A flat protein surface poses a chemical problem: with no deep pocket to fill, a binder must cover exposed greasy side chains while accommodating the polar groups between them. The site here, on a fibronectin type-III domain-containing protein from Caldanaerobacter subterraneus subsp. tengcongensis, mixes aromatic, aliphatic and charged residues across strands and loops. The binder is a nanobody, numbered sequentially along its chain.

Target: MTVPDEPVGFWVESIPGNDHTLLLTWSETKGAKYYEIYLVSDSTYKFIASTDKLEYYVTNLSPNTKYTFALIAVNELGPSNFVTASSTTDRGGHHHHHH

Starting nanobody: QVQLQESGGGLVMTGGSLRLSCAVSGRADFIKVYAWFRQAPGKEREFVSGMNSDDGTTYSADSVKDRFTISRDKTKNTVYLQMNSLKPEDTAVYYCAASYLLGSNSIYEPDLYSYWGQGTQVTVSS

The predicted pose of the binder on its target:
Amino acid sequence: MTVPDEPVGFWVESIPGNDHTLLLTWSETKGAKYYEIYLVSDSTYKFIASTDKLEYYVTNLSPNTKYTFALIAVNELGPSNFVTASSTTDRGGHHHHHH
Amino acid sequence: QVQLQESGGGLVMTGGSLRLSCAVSGRADFIKVYAWFRQAPGKEREFVSGMNSDDGTTYSADSVKDRFTISRDKTKNTVYLQMNSLKPEDTAVYYCAASYLLGSNSIYEPDLYSYWGQGTQVTVSS
Repeated sequence: MTVPDEPVGFWVESIPGNDHTLLLTWSETKGAKYYEIYLVSDSTYKFIASTDKLEYYVTNLSPNTKYTFALIAVNELGPSNFVTASSTTDRGGHHHHHH
Repeated sequence: QVQLQESGGGLVMTGGSLRLSCAVSGRADFIKVYAWFRQAPGKEREFVSGMNSDDGTTYSADSVKDRFTISRDKTKNTVYLQMNSLKPEDTAVYYCAASYLLGSNSIYEPDLYSYWGQGTQVTVSS
């Protein structure tokens, strides 16, 4: 028994019309019981969430801003190596209050 | 999955000492950082002391420097906080925390940590 394989298919997508959210998706990872998601900034990490699903919405982000995330798969023995992916939130100023 | 359970809290007089334990269950070989945080009523959770588990380097908040010491017994899979010269302002719930990741300057931030214990109360009386 070993730690999980390194995750594959890790992708971060912007959401048109939503300038404060990014969608993270990945493939099912051999050996994984769950996944941990971190925000990466200048060699620092901020834990975002744990999930047993293959997707996660990260909210409360700034518009038109590039974000990098790290993903690890985890089981009883410990974590995989992490992988990273990046995307940029949609541009701000999307308002529907014109007269 | 890593689970953390604190113990050793209680009532102690000013100037006294107390040793907290954090039992780490599961296979913890890959944990990069352990830390103690505390939270007093009506206040935000604050960093107390932390340890890089690879090289043993320790870090402490200025308010507890030279009074509190974090340590680890690898054979018992237990993290300790030795608290000496206790003061009433040290009264709080103390939490053990851990993460598989450690980057520059992140050890002080509660947001780094993905594993937390339930906490143990420490009360320092005059």

All structures and binding outcomes here are computational predictions, not experimental measurements. The starting design, whose CDR3 loop supplies most of the contacts, is the first lead. All replacements are in the binder.

## Round 1

What follows from Y100D + L112Y in CDR3? The variant is far inferior by the score and has no reliable pose. Binder Tyr100 rests on target Ile72, Val74 and Pro79, and Leu112 on target Tyr45. A small, charged aspartate probably suits that greasy patch poorly, though either replacement could be responsible.

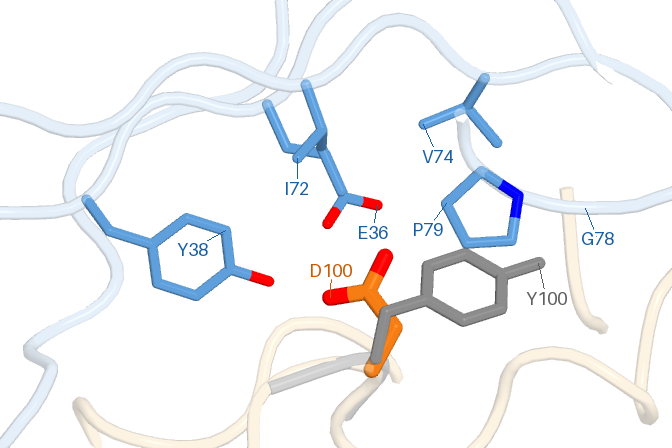
Y100D, laid onto the earlier pose near target Ile72, Val74 and Pro79, with the old side chain gray, the new one orange and target residues blue. Dashes in these pictures mark polar contacts in a single prediction; the text follows the consensus of the predictions, so the two can differ.

## Round 2

How does F30Y + S104L fare? It is inferior by the score, with no dependable placement. Phe30 in CDR1 covers target Val3, Leu77, Gly78 and Pro79, while Ser104 in CDR3 makes a backbone-to-backbone hydrogen bond with target Ser43. Leucine could in principle keep that bond, so the contacts offer no clear explanation.

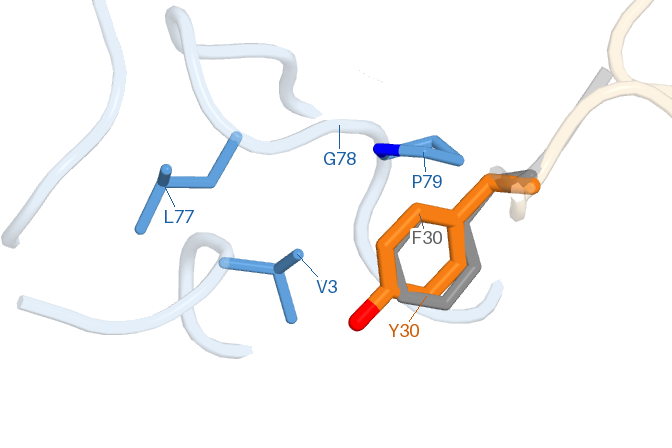
F30Y beside target Val3, Leu77, Gly78 and Pro79.

## Round 3

What does Y100I + Y113V do in CDR3? By the score it is greatly inferior, and its pose is uncertain. Isoleucine stays hydrophobic but may lack the ring's reach across target Ile72, Val74 and Pro79. Binder Tyr113 only grazes target Phe47, though it might help shape the loop.

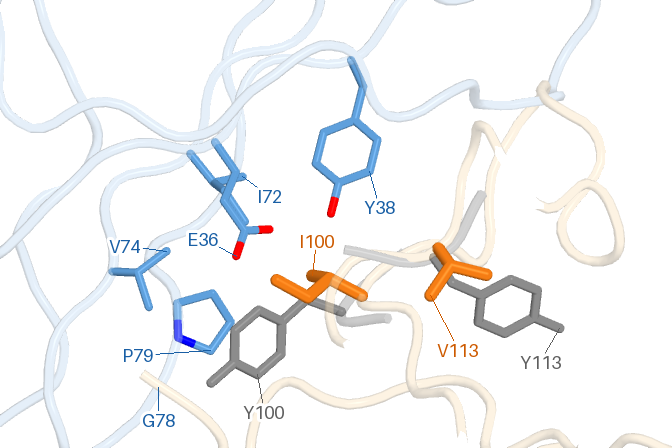
Y100I + Y113V, laid onto the earlier pose near target Ile72, Val74 and Pro79.

## Round 4

Where does S99A + G103E + Y113K rank? Far below the current lead: it is much inferior by the score and finds no convincing pose. The original CDR3 residues make only glancing contacts, Ser99 with target Tyr38, Gly103 with target Ser43 through Tyr45, and Tyr113 with target Phe47. Losing glycine's flexibility or adding two charges may distort the loop.

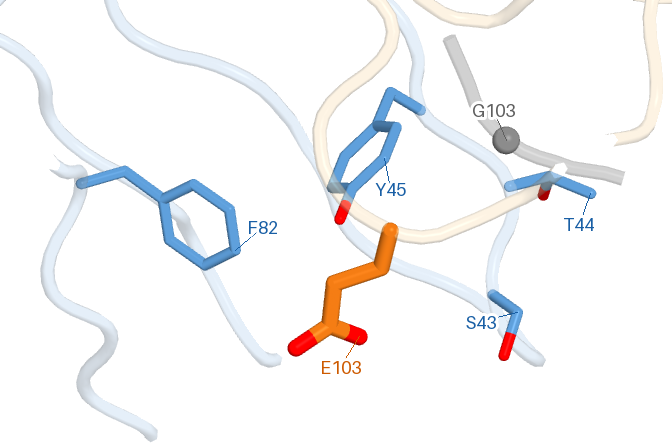
G103E, laid onto the earlier pose near target Ser43, Thr44 and Tyr45.

## Round 5

What comes of R27W + G103T + Y115R? The result is inferior by the score and cannot be placed with confidence. Arg27 in CDR1 lies against target Leu77, and Tyr115 in CDR3 hydrogen-bonds to target Tyr34 and Glu36. Arginine could pair with that glutamate, but perhaps not with tyrosine's geometry, and binder Gly103 is lost too.

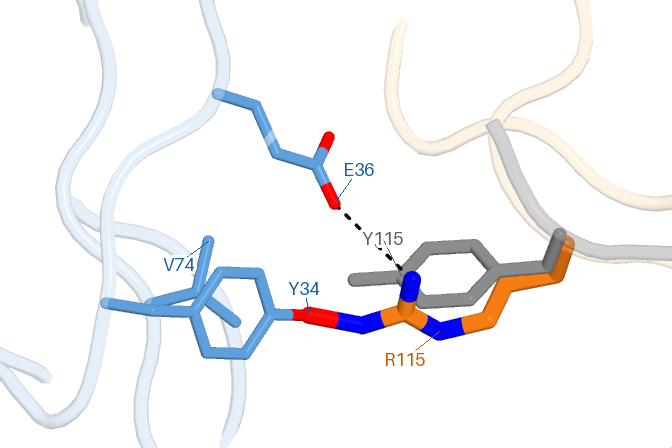
Y115R beside target Tyr34, Glu36 and Val74.

## Round 6

What happens with S106A + Y113F, each removing a CDR3 hydroxyl? The pair is far inferior by the score, leaving the pose unresolved. Binder Ser106 sits against target Thr44, and Tyr113 just brushes target Phe47. These modest contacts do not account for so large a drop.

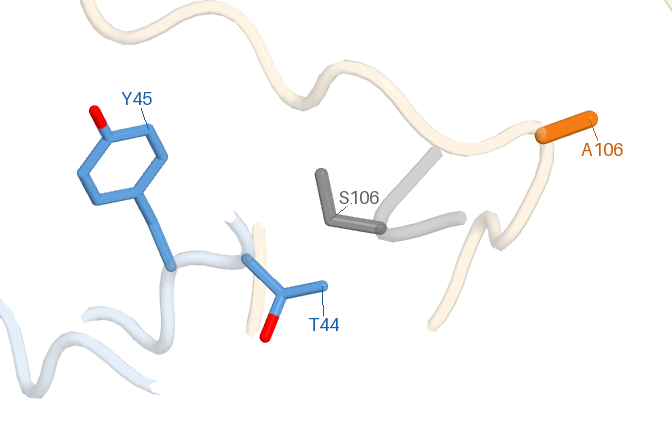
S106A, laid onto the earlier pose near target Thr44 and Tyr45.

## Round 7

How does L102F + D111E compare? By the score it is much inferior, with no trustworthy pose. In CDR3, Leu102 skims target Tyr45, while Asp111 lies against target Lys46 and bonds backbone to backbone with target Phe47. Glutamate keeps the charge, so its extra length, or the new ring at 102, may be the trouble.

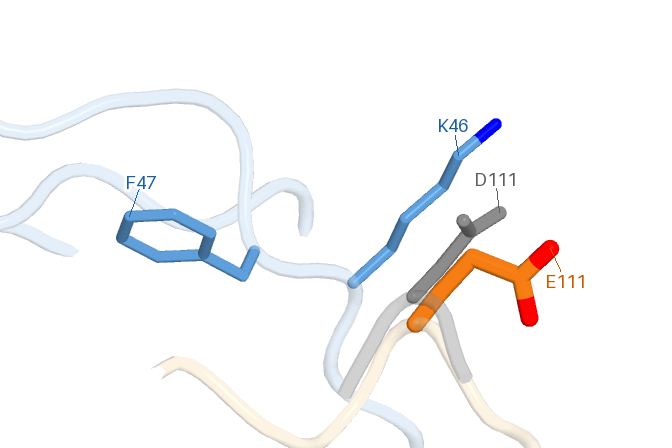
D111E beside target Lys46 and Phe47.

## Round 8

What is the effect of L112F + S114A in CDR3? It is far superior by the score and becomes the current lead. Binder Phe112 rests on target Tyr45 as leucine did, plausibly with a broader ring-to-ring contact. Binder Ala114 stays against target Phe47 but gives up serine's hydrogen bonds to target Glu36 and Tyr38, which may barely have repaid the cost of shedding water.

Nearby, binder Ser106 gains a hydrogen bond to the backbone of target Tyr45, and Ser104 loses its bond to target Ser43. The two replacements share the credit.

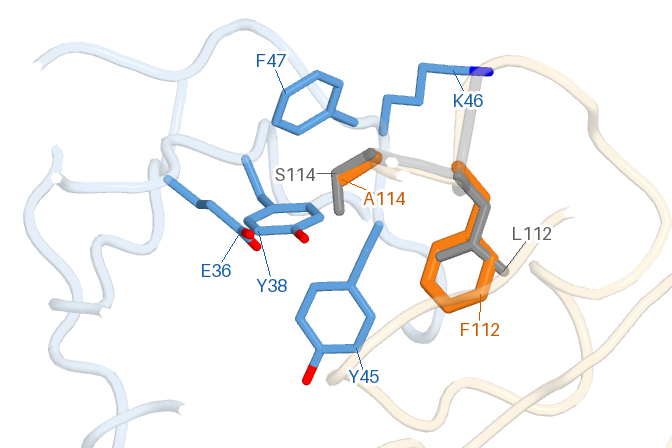
L112F + S114A among target Glu36, Tyr38, Tyr45 and Phe47.

## Round 9

What does F112L + Y115E yield? This variant is greatly inferior by the score and has no settled pose. It withdraws the binder's ring from target Tyr45 and swaps Tyr115, a hydrogen-bond partner of target Tyr34 and Glu36, for an acid. Leucine holds a pose in the starting design, so repulsion from Glu36 is a reasonable suspect.

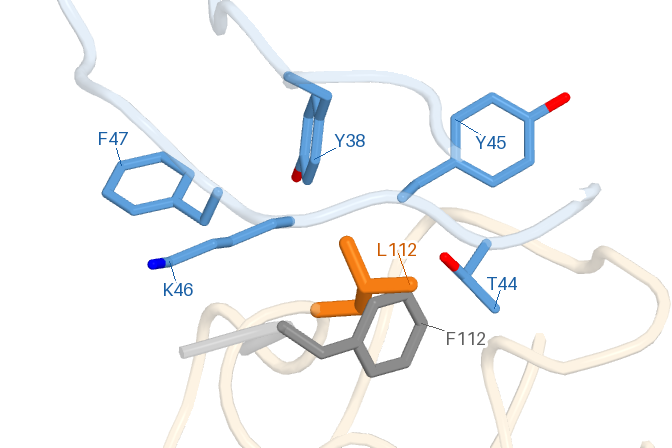
F112L beside target Tyr38, Tyr45 and Phe47.

## Round 10

How about L101I + F112W? It proves far inferior by the score, without a credible placement. Leu101 in CDR3 nestles among target Tyr38, Tyr45 and Phe82, and binder Phe112 also meets Tyr45. Both replacements stay hydrophobic, so shape probably matters: isoleucine branches nearer the backbone, and tryptophan is bulkier.

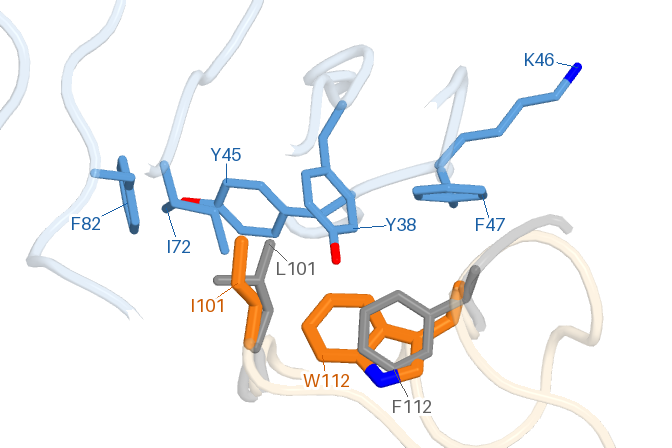
L101I + F112W among target Tyr38, Tyr45, Phe47 and Phe82.

## Round 11

What results from R27K + Y100W + Y113N? The trio is much inferior by the score, and its pose is in doubt. It alters the binder's contacts with target Leu77, the Ile72, Val74 and Pro79 patch, and the edge of Phe47. Tryptophan may fit that patch poorly, but binder Tyr113 changes again, so blame cannot be assigned.

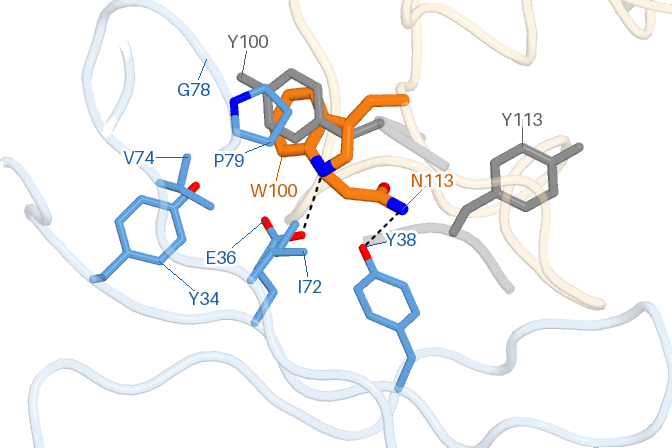
Y100W + Y113N near target Ile72, Val74 and Pro79.

## Round 12

Where does Y34F + L102A + N105D stand? It is superior by the score, and all three replacements pass into the current lead. Binder position 34, in CDR1, has no lasting target contact either way, and Ala102 skims target Tyr45 as leucine did. In CDR3, Asn105 only brushed target Thr44, whereas Asp105 hydrogen-bonds to target Ser43. A carboxylate is a good acceptor, making this the likeliest contribution, though it is not isolated.

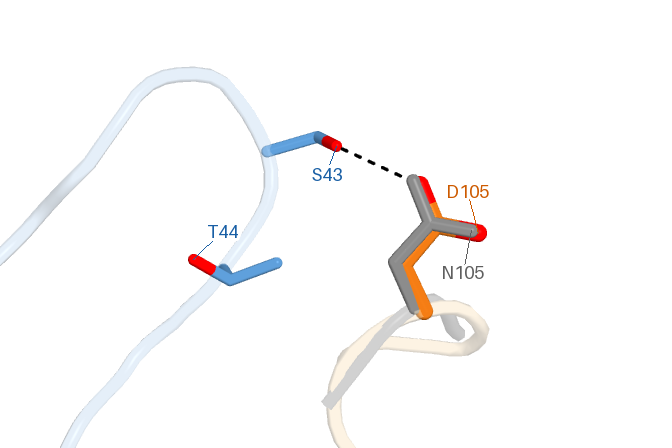
N105D beside target Ser43 and Thr44.

## Round 13

What does R27I + L101W + S106H bring? By the score it is far inferior, and no firm pose emerges. Binder Arg27 leans on target Leu77, Leu101 fits against target Tyr38 and Tyr45, and Ser106 bonds to the Tyr45 backbone. Two bulky rings may crowd that tyrosine and disrupt the bond.

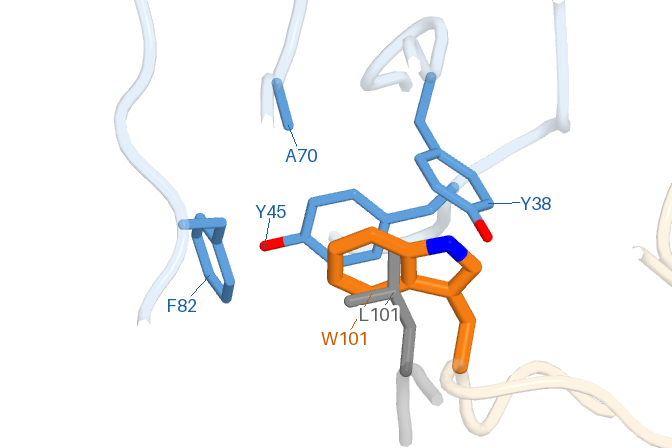
L101W near target Tyr38, Tyr45 and Phe82.

## Round 14

How does F30Y + D55T + E109S turn out? It is about level by the score, and the current lead stays. Binder Tyr30 covers target Val3, Leu77, Gly78 and Pro79 just as phenylalanine does. Positions 55 in CDR2 and 109 in CDR3 make no sustained contact before or after. This points toward S104L as the problem in round 2, although the lead has since changed.

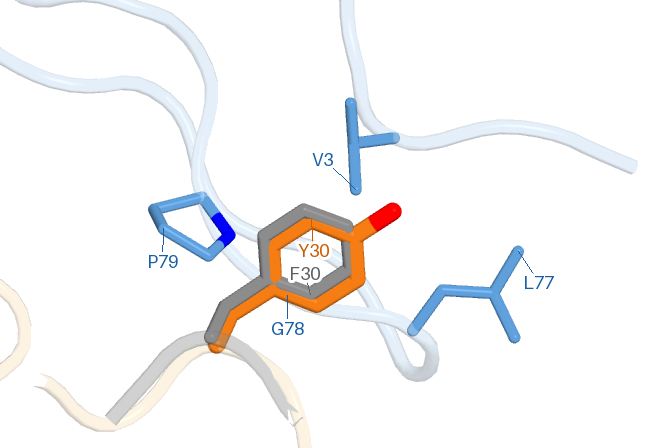
F30Y against target Val3, Leu77, Gly78 and Pro79.

## Round 15

What follows from S99T + D111N? The pair is greatly inferior by the score. Yet binder Thr99 still grazes target Tyr38, and Asn111 keeps both the contact with target Lys46 and the backbone bond to target Phe47. The contacts do not explain the drop; lost charge attraction to the lysine, or threonine's extra methyl, might.

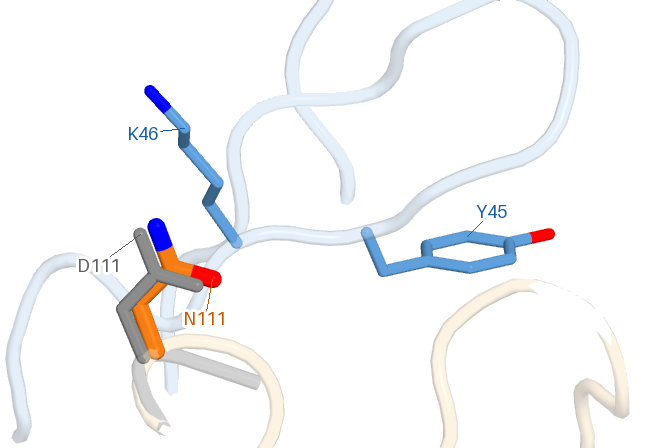
D111N beside target Tyr45 and Lys46.

## Round 16

What happens with D105Y + F112M? It comes out far inferior by the score. Binder Tyr105 loses the hydrogen bond to target Ser43, only brushing it and Thr44. Binder Met112 glances off target Tyr38, Tyr45 and Phe47, where phenylalanine sat firmly on Tyr45. Binder Ser106 also loses its bond to that backbone, suggesting a loosened loop.

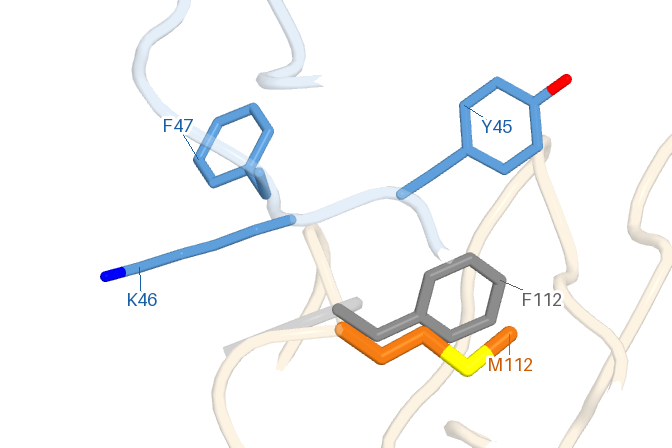
F112M beside target Tyr45, Lys46 and Phe47.

## Round 17

What does D105N + A114S do, restoring two starting residues? The variant is inferior by the score. Binder Asn105 gives up the bond to target Ser43, while Ser114 regains bonds to target Glu36 and Tyr38 and still meets Phe47. Those recovered bonds do not make the pair competitive, so more hydrogen bonds need not mean tighter predicted binding.

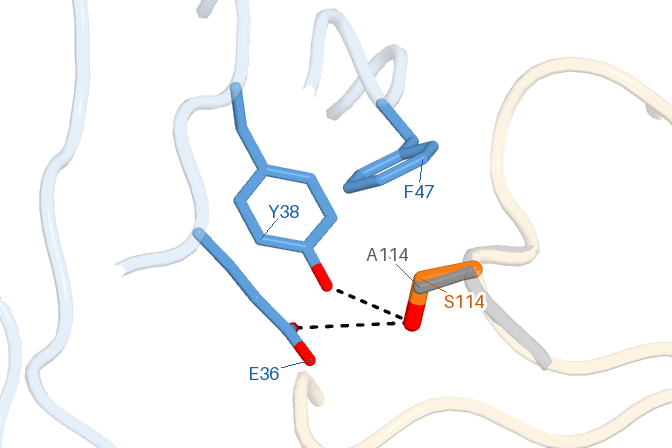
A114S among target Glu36, Tyr38 and Phe47.

## Round 18

How does D111W + Y113D + A114L perform? By the score it is much inferior, with no secure pose. All three CDR3 positions border target Phe47. The variant removes the binder's acid beside target Lys46 and enlarges small Ala114, so crowding and lost charge pairing are both plausible.

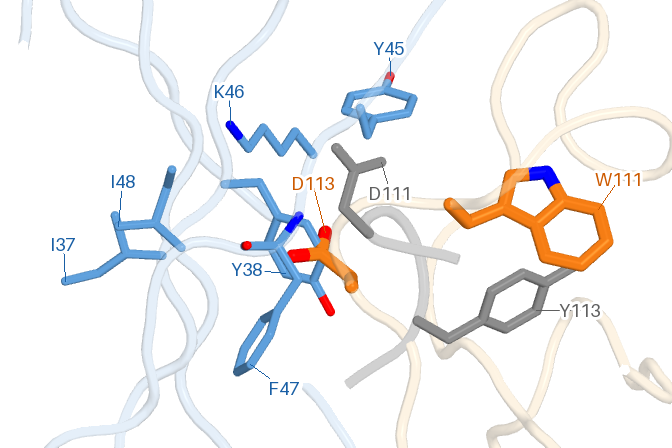
D111W + Y113D, laid onto the earlier pose near target Tyr45, Lys46 and Phe47.

## What the target wants

The best design is the lead from round 12, carrying Y34F + L102A + N105D + L112F + S114A. It is far superior to the start by the score, and its interface is predicted with confidence.

Final nanobody: QVQLQESGGGLVMTGGSLRLSCAVSGRADFIKVFAWFRQAPGKEREFVSGMNSDDGTTYSADSVKDRFTISRDKTKNTVYLQMNSLKPEDTAVYYCAASYLAGSDSIYEPDFYAYWGQGTQVTVSS

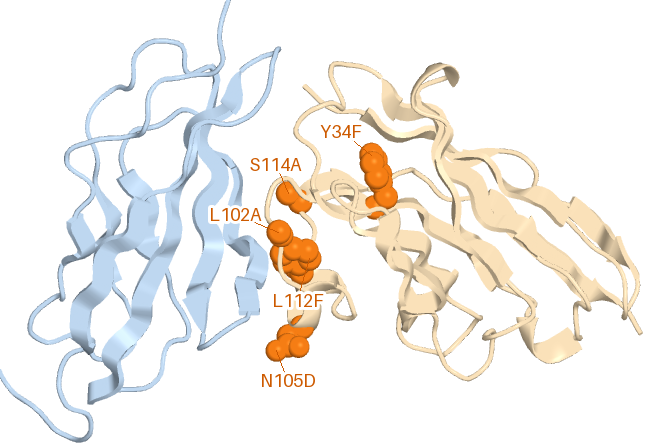
The final complex, with the target pale blue, the binder pale orange and side chains that differ from the start as orange spheres.

The predictions favor rings over the target's hydrophobic patches: phenylalanine or tyrosine at binder position 30 on the Leu77 to Pro79 loop, Tyr100 over Ile72 and Val74, and Phe112 on Tyr45. Binder Leu101 fits against target Tyr38 and Tyr45, and small Ala114 against target Phe47.

They also favor well-placed polar groups: binder Asp105 at target Ser43, Ser106 at the Tyr45 backbone, Asp111 beside Lys46 with its backbone bonded to Phe47, and Tyr115 at Tyr34 and Glu36.

The predictions argue against tryptophan at binder positions 100, 101, 111 and 112, charges at 100 or 115, and replacing Gly103 or Tyr113, however light their contacts. Since replacements always come in groups, each of these preferences remains an inference.